# Mutating a nanobody against a Mesorhizobium peptidoglycan-binding protein

The target was a peptidoglycan-binding protein from an unclassified Mesorhizobium.

Target sequence: MKWNQEVQFALLAFGYYSGEIDGEMNPDLRAGLQNMQADYSLKVTGTITPETLTALRIEHASCRSRPWRSPHPIR

Starting nanobody, numbered sequentially along the chain: DVQLQASGGGSVQAGGSLRLSCVASQNISSGYTIGWYRQVPGSQRERVALIFSDLTAYAGSVEGRFTISRDNAKNSIYLQMNNLKPEDSAVYYCRATKKNPYWGQGTQVTVSS

In silico complex, binder last:
């Protein structure tokens, strides 16, 4: 649950997502993933992939409630 | 519905500091994404700093200078703004959202060179 919430939060921070941080897949999250993946020249899957986590700067260990900050502007 | 009251704005010279506060009318410690946004006339509101649980994110223009924090016992959210620049001048709004967004009425920050 926290893992998916970290992705939702990162996408919200980068301007790709505006829905609830509830850990659930929904159409807005899928669209946000697709748009982010396209902008980062990743395979556009609409799902959480290892390449997506790397690009969002979410390490596998960080989904275990480790704090993080984005150094990039919110888009 | 959540009512938010933002305060702490004012005028400072460049290089100065301000601390913004936002008090919620109910408990927002669980499940809410909390943020500070800012707006200059004629532009869209932009995200400045966000917090959810123990996660934080910042706009690049404020990274290292601004710190978002919260005090759950007081239902309060803070934005510590250091090394302020004229381009930080704006109306600052706090926002809390779970399913629905709720906004404070804003507090003006003016930074003179």
């Amino acid at each position: 649950m926290k893992w998916n919430q970290e992705v939702q939060f990162a996408l919200l921070a980068f301007g790709y997502y505006s829905g609830e941080i509830d850990g659930e897949m929904n159409p807005d999250l899928r669209a946000g993933l697709q748009n982010m993946q396209a902008d980062y020249s990743l395979k556009v899957t609409g799902t959480i992939t290892p390449e997506t986590l790397t690009a969002l700067r979410i390490e596998h260990a960080s989904c275990r409630s480790r704090p993080w900050r984005s150094p990039h502007p919110i888009r | 519905d959540v009512q938010l009251q933002a305060s702490g704005g004012g005028s400072v010279q460049a290089g100065g500091s301000l601390r913004l506060s936002c008090v919620a009318s109910q408990n927002i410690s669980s499940g809410y994404t909390i943020g500070w946004y800012r707006q200059v006339p004629g532009s869209q509101r932009e995200r400045v700093a966000l917090i959810f649980s123990d996660l934080t994110a910042y706009a690049g223009s404020v990274e290292g200078r601004f710190t978002i924090s919260r005090d759950n016992a007081k239902n309060s959210i803070y934005l510590q703004m250091n090394n302020l620049k004229p381009e930080d001048s704006a109306v600052y709004y706090c926002r809390a959202t779970k399913k629905n967004p709720y906004w404070g009425q804003g507090t003006q920050v003016t930074v003179s060179s």

None of these binders was made or tested, so every structure and outcome is a prediction.

## Candidate 1

Put simply, T56→S + A57→P + Y58→S was predicted to make the binder stick far less tightly. Originally, binder T56 hydrogen-bonded backbone to backbone with target W68, A57 lay against target F9 and W68, and Y58 against target R69. The variant could not be placed reliably. Proline may have distorted this stretch of CDR2, though it was never tried alone.

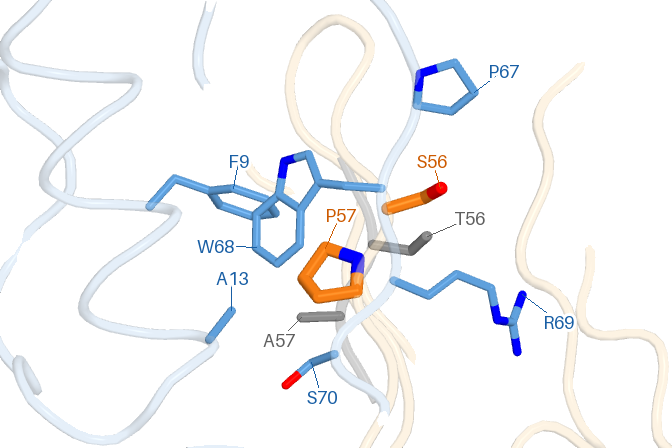
A57→P and T56→S near target F9, W68 and R69, with old side chains gray, new ones orange and target residues blue. Only one of the repeated predictions is pictured each time, with dashes for its possible hydrogen bonds; some don't hold up in repeat predictions, and the text doesn't count them.

## Candidate 2

Once T56→Y was in the starting sequence, predicted affinity was higher, and this became the best design so far. Tyrosine kept the backbone bond to target W68, while binder R47 gained a hydrogen bond to the backbone of target L12. The ring had no clear new partner, so its benefit may have been indirect.

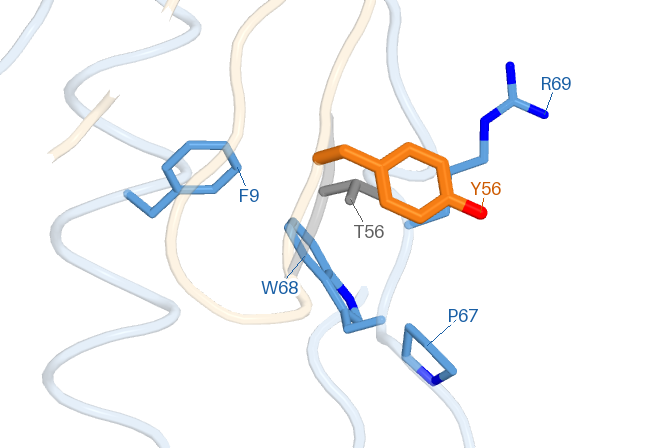
T56→Y with target F9, P67, W68 and R69.

## Candidate 3

Given L50→I + L55→F + A57→G, expected binding was greatly diminished. Binder I50 preserved the leucine's contacts, and F55 reached target Q5 as binder F52 lost it. Glycine at 57 all but let go of target F9. Losing that methyl group and loosening the backbone could explain the drop, but the other mutations may have contributed.

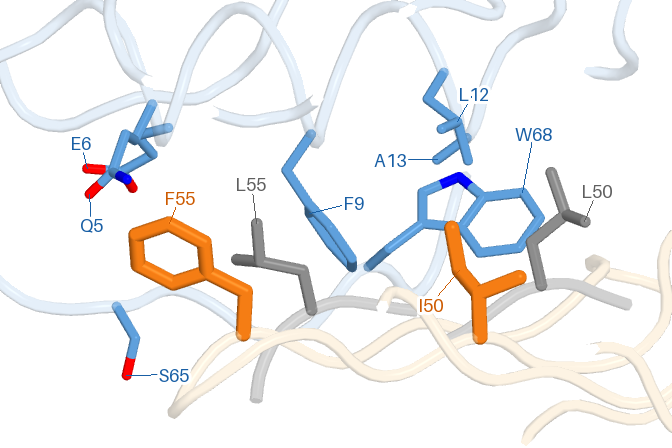
L55→F and L50→I with target Q5, E6, F9 and A13.

## Candidate 4

When L55→M was made, predicted recognition of the target continued essentially unaltered, and the mutation was not kept. Methionine, similarly hydrophobic, rested on target E6 and F9 as leucine had. Binder D54 picked up target R64, while binder R47 lost its bond to target L12.

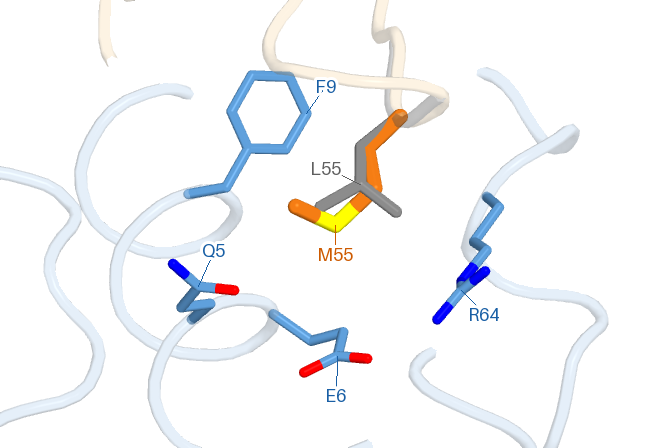
L55→M near target Q5, E6, F9 and R64, with the old binder laid onto the new pose.

## Candidate 5

With F52→T + L55→Y + K99→N introduced, computed affinity fell sharply. Binder F52 had covered target Q5, F9 and I21, L55 had met target E6 and F9, and K99 had leaned on target E20. No convincing complex emerged, perhaps because small, polar threonine left too much hydrophobic surface uncovered.

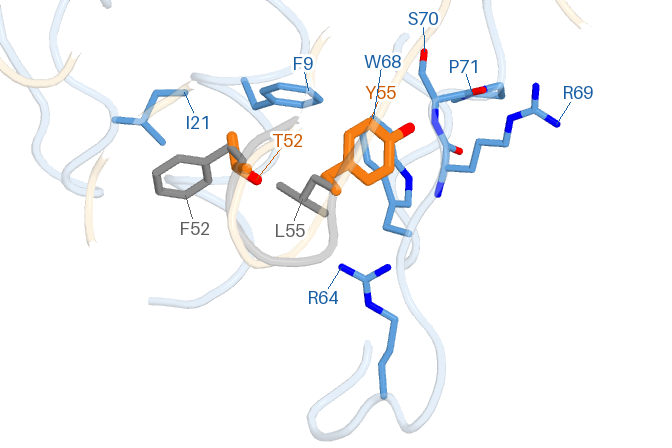
L55→Y and F52→T near target F9, I21 and W68, with the variant laid onto the earlier pose.

## Candidate 6

In short, F52→E + Y58→F made the predicted grip far weaker, leaving the binding mode uncertain. Binder position 58, previously against target R69, lost only a hydroxyl. I suspect the glutamate more, since a charge would be costly to bury against target F9 and I21.

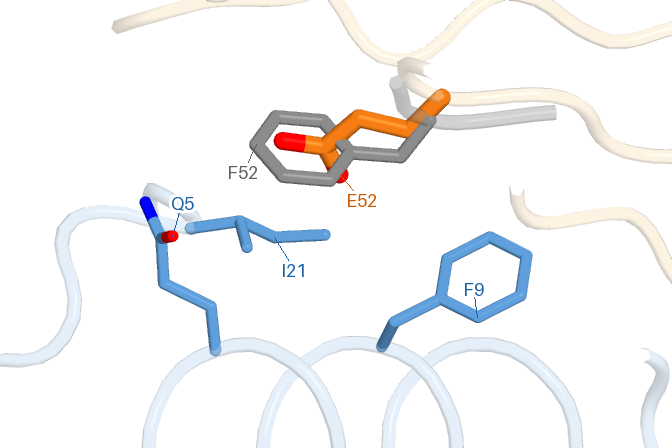
F52→E near target Q5, F9 and I21, with the variant superimposed on the earlier pose.

## Candidate 7

Once F52→L + D54→M + L55→M was in place, modelled affinity was higher, and all three joined Y56 in the best design so far. The binder shifted its pose. Its D54 had lacked a steady partner, whereas M54 lay along target C63, S65, R66 and P67 and paired backbones with W68. Binder M55 extended its reach beyond target E6 and F9 to A10, I58, C63 and W68. Binder L52 kept target Q5 and F9 but released I21, which binder T33 took up.

Elsewhere, the backbone of binder G31 bonded to target Q5, and binder R47 traded its hydrogen bond to target L12 for packing. Binder L50 left target A13, and binder K99 left target E20. Since L55→M alone had been neutral, the gain probably needed the accompanying mutations, with flexible methionines fitting between the target's helix and loop.

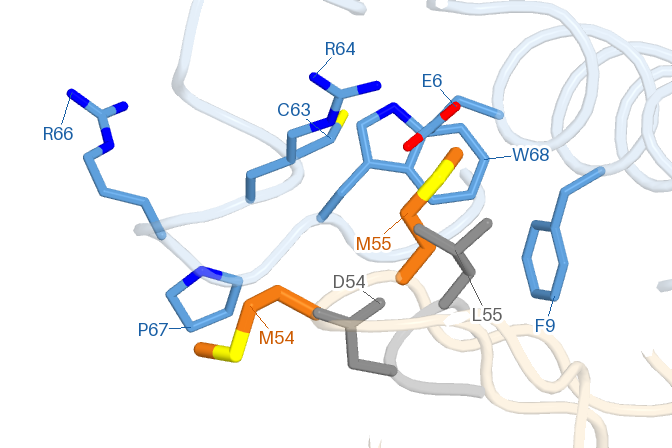
L55→M and D54→M with target E6, F9, C63, P67 and W68.

## Candidate 8

Given G31→V + I51→S + M55→E, binding was expected to be much poorer, and no dependable pose was found. Binder G31 had bonded to target Q5, and I51 had only grazed target F9. Binder M55 had nestled among target F9, A10, I58 and W68, beside acidic E6, a setting likely to reject glutamate.

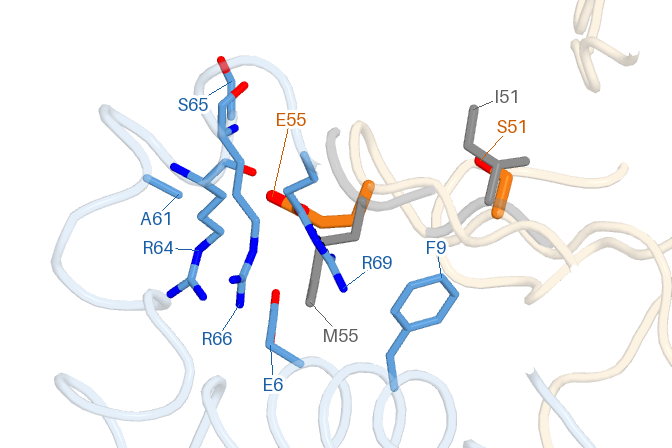
M55→E and I51→S with target E6, F9 and R64.

## Candidate 9

When Y56→D + Y58→D + R95→K was made, predicted recognition deteriorated severely, with no trustworthy placement. Binder Y56 had paired backbones with target W68 and S70 and rested on R69, while Y58 had paired with target I74. Binder R95 had formed a salt bridge with target E20. Aspartate generally favors extended backbones less than tyrosine does, which may have undermined the pairing.

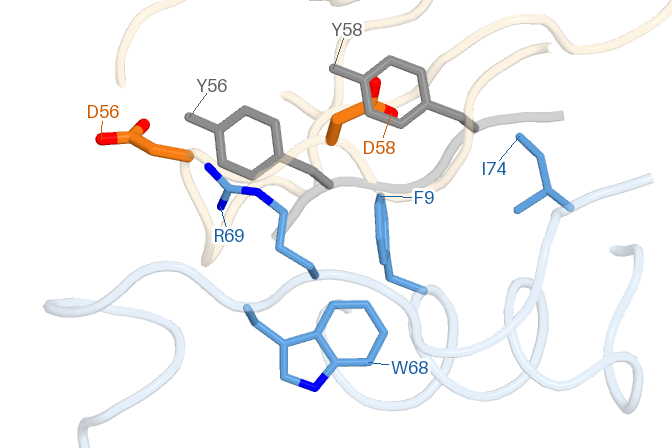
Y56→D and Y58→D near target W68, R69 and I74, with the variant laid onto the earlier pose.

## Candidate 10

With G31→L + S53→P + Y56→W introduced, computed affinity fell steeply and the pose became uncertain. All three original residues had made hydrogen bonds: G31 to target Q5, S53 to the backbone of target C63, and Y56 to target W68 and S70. Proline cannot donate such a bond, although added bulk at either other site could also have hurt.

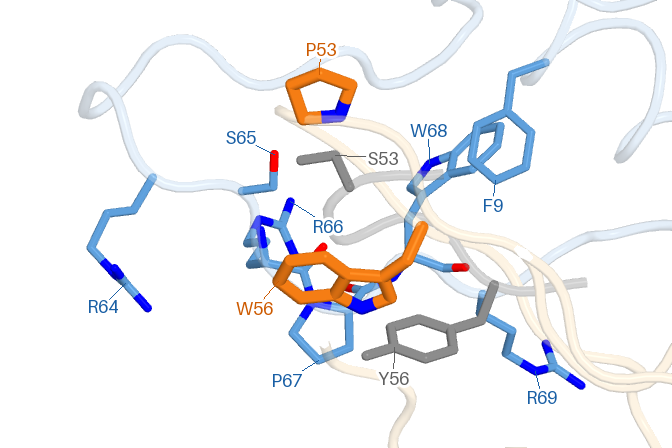
Y56→W and S53→P with target F9 and R64 through R69.

## Candidate 11

Put simply, G31→K + T33→E + A57→V made the modelled binder hold far less tightly. Binder K31 kept the backbone bond to target Q5, E33 stayed against target F9 and I21, and V57 reached past target F9 to A13, S70 and I74. The extra contacts may have reflected crowding, and a carboxylate on that hydrophobic patch was probably unwelcome.

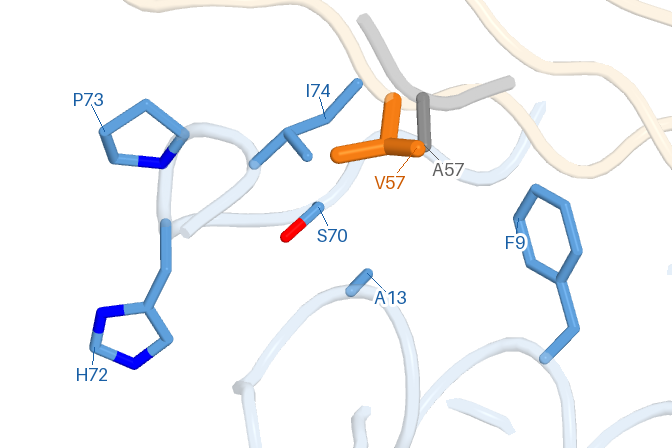
A57→V with target F9, A13, S70 and I74.

## Candidate 12

Once A57→S was in the sequence, predicted affinity was lower. Serine retained target F9 and added I74, while binder M54 slipped off target C63. This single mutation suggested that a hydroxyl suited the nonpolar niche less well than alanine's plain methyl.

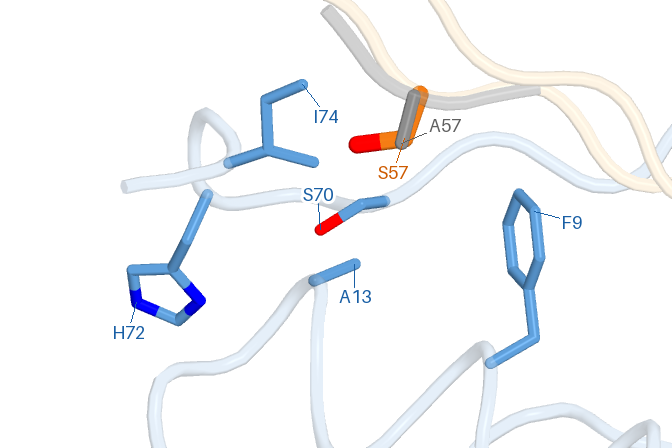
A57→S with target F9, A13 and I74.

## Candidate 13

Given M54→Y + M55→Y + Y56→W, expected binding was greatly reduced, although backbone pairing survived. Binder Y54 exchanged target S65 and R66 for R64. Y55 bonded to the backbone of target I58 but lost target A10 and C63, and W56 moved from target R69 to P67. The rigid rings may have followed this surface less well than the methionines.

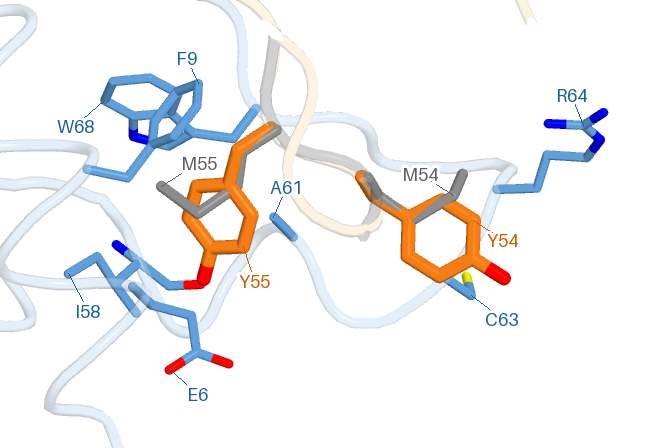
M55→Y and M54→Y with target F9, I58, C63, R64 and W68.

## Candidate 14

When G31→N + T33→I was made, modelled recognition deteriorated badly. Binder N31 lost glycine's bond to target Q5, and I33 kept target I21 but lost F9. Binder M54 and M55 also parted from target C63 and I58, respectively, suggesting that a disturbance in CDR1 had spread to CDR2.

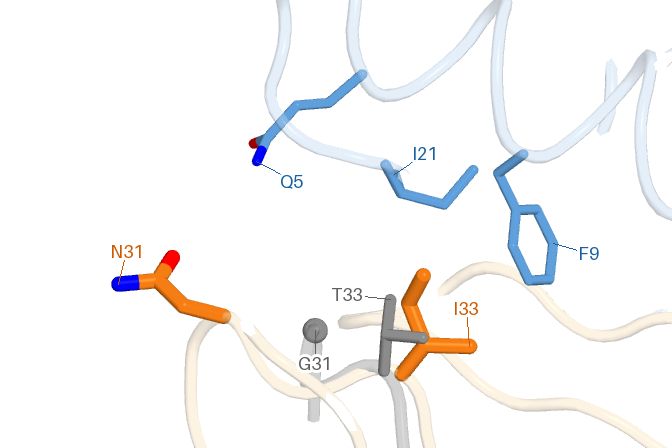
T33→I and G31→N with target Q5, F9 and I21.

## Candidate 15

With L50→Y introduced, predicted affinity fell. Leucine had bridged target F9 and I74, whereas tyrosine touched target F9, L12 and I21. Giving up that link between the target's helix and tail may have cost more than the new packing returned.

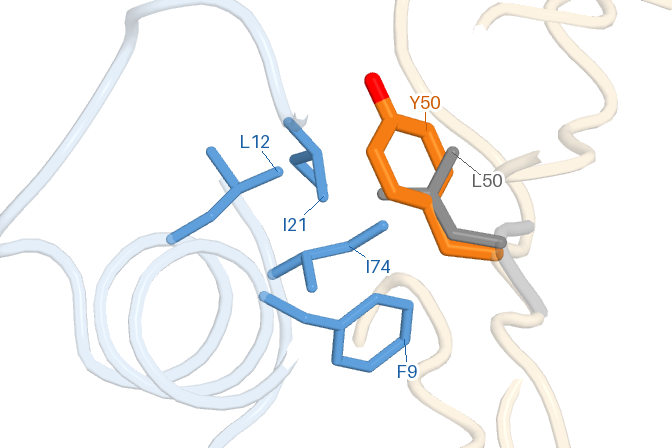
L50→Y with target F9, L12, I21 and I74.

## Candidate 16

In short, L52→V + S53→N was predicted to make the binder stick much less tightly. Binder V52 kept target F9 but swapped Q5 for I21, and N53 bonded to target Q5 instead of C63. Binder R47, M54 and M55 lost target L12, C63 and I58, respectively, hinting at a broadly poorer fit.

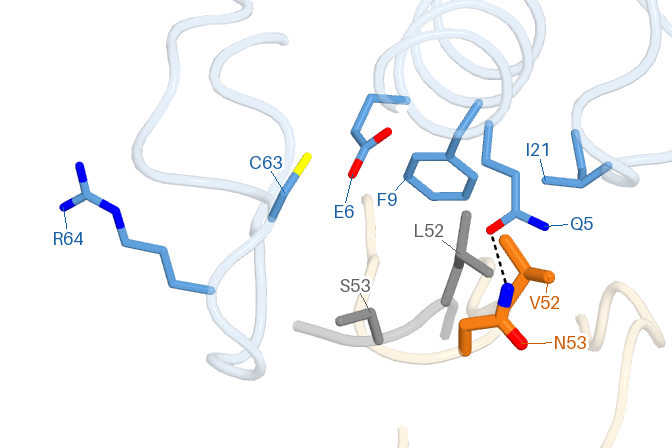
L52→V and S53→N with target Q5, F9, I21 and C63.

## Candidate 17

Once G31→S + S53→R was in place, computed affinity was higher, and both mutations entered the best design so far. Binder S31 retained the backbone bond to target Q5. R53 replaced serine's bond to target C63 with a hydrogen bond to target Q5 and a salt bridge to E6, despite approaching the positive target R64.

Binder K98 also met target D22, while binder M55 lost target I58 and binder R95 lost its salt bridge to target E20. Arginine's long reach to the helix seemed the likeliest benefit, but neither mutation was tried alone.

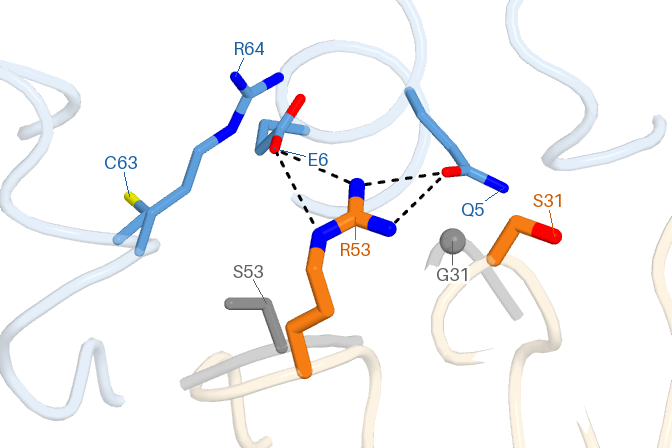
S53→R and G31→S with target Q5, E6, C63 and R64.

## Candidate 18

Given T97→W, expected binding was sharply diminished. Threonine had merely brushed target E20, whereas tryptophan pressed on target I21 and bonded to its backbone. However, binder S31 and R53 both lost their bonds to target Q5, and T33 left target F9. The large ring apparently won its contacts by displacing more useful ones.

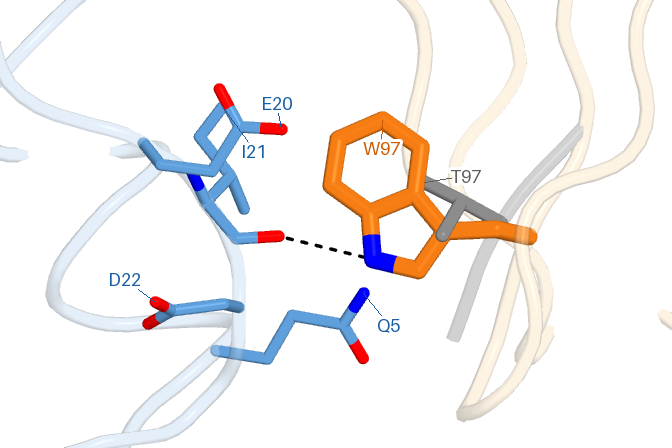
T97→W near target Q5, E20, I21 and D22, with the old binder laid onto the new pose.

## Candidate 19

When S31→H + M54→I + K99→R was made, predicted recognition deteriorated greatly. Binder H31 and I54 kept their backbone bonds, but I54 lost target S65 and R66, packing only against P67. Binder K98 and position 99 left target D22, while binder R99 and R95 formed salt bridges with target E24 and E20. These may have been poor compensation for methionine's longer reach.

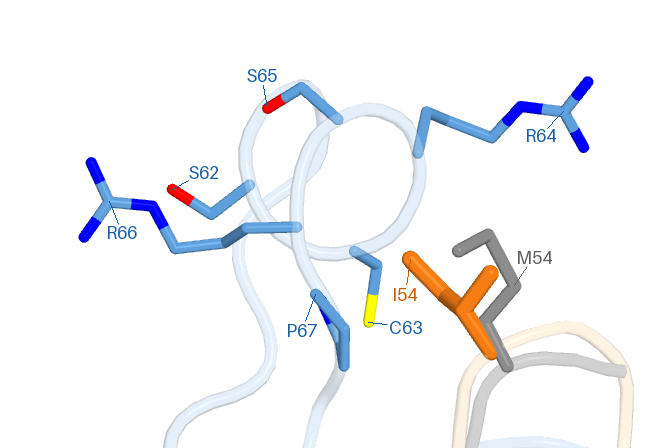
M54→I with target S62 through P67.

## The final design and what the target wants

The best design overall was candidate 17, predicted to bind far better than the start and with a confidently modelled interface. It carried G31→S + F52→L + S53→R + D54→M + L55→M + T56→Y.

Final sequence: DVQLQASGGGSVQAGGSLRLSCVASQNISSSYTIGWYRQVPGSQRERVALILRMMYAYAGSVEGRFTISRDNAKNSIYLQMNNLKPEDSAVYYCRATKKNPYWGQGTQVTVSS

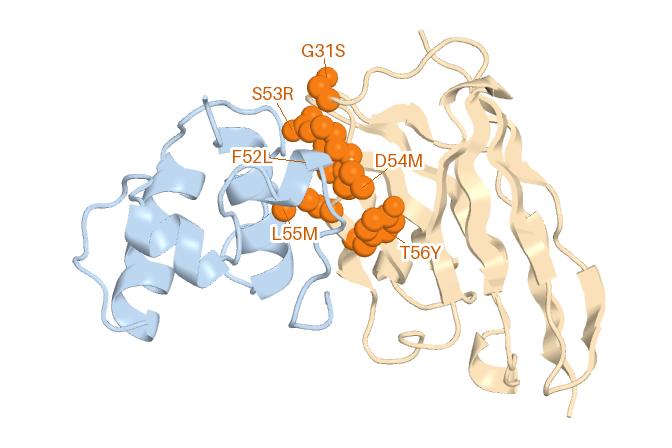
The final complex, with the target pale blue, the binder pale orange and side chains that differ from the start as orange spheres.

The predictions favored a binder whose CDR2 surrounded target F9 and paired backbones with target W68, S70 and I74. On the binder, that meant leucines at 50 and 52, flexible methionines at 54 and 55, and a small alanine at 57 between tyrosines at 56 and 58. Around this core, they favored binder R53 facing target Q5 and E6, a small residue at 31, T33 against target F9 and I21, and framework R47 against target L12 and I74.

The clearest things to avoid, each isolated by a single mutation, were serine at binder position 57, tyrosine at 50 and tryptophan at 97. Less directly, the combinations argued against proline in CDR2, acidic residues facing target F9 or along the paired backbone, and aromatic rings at binder positions 54 and 55.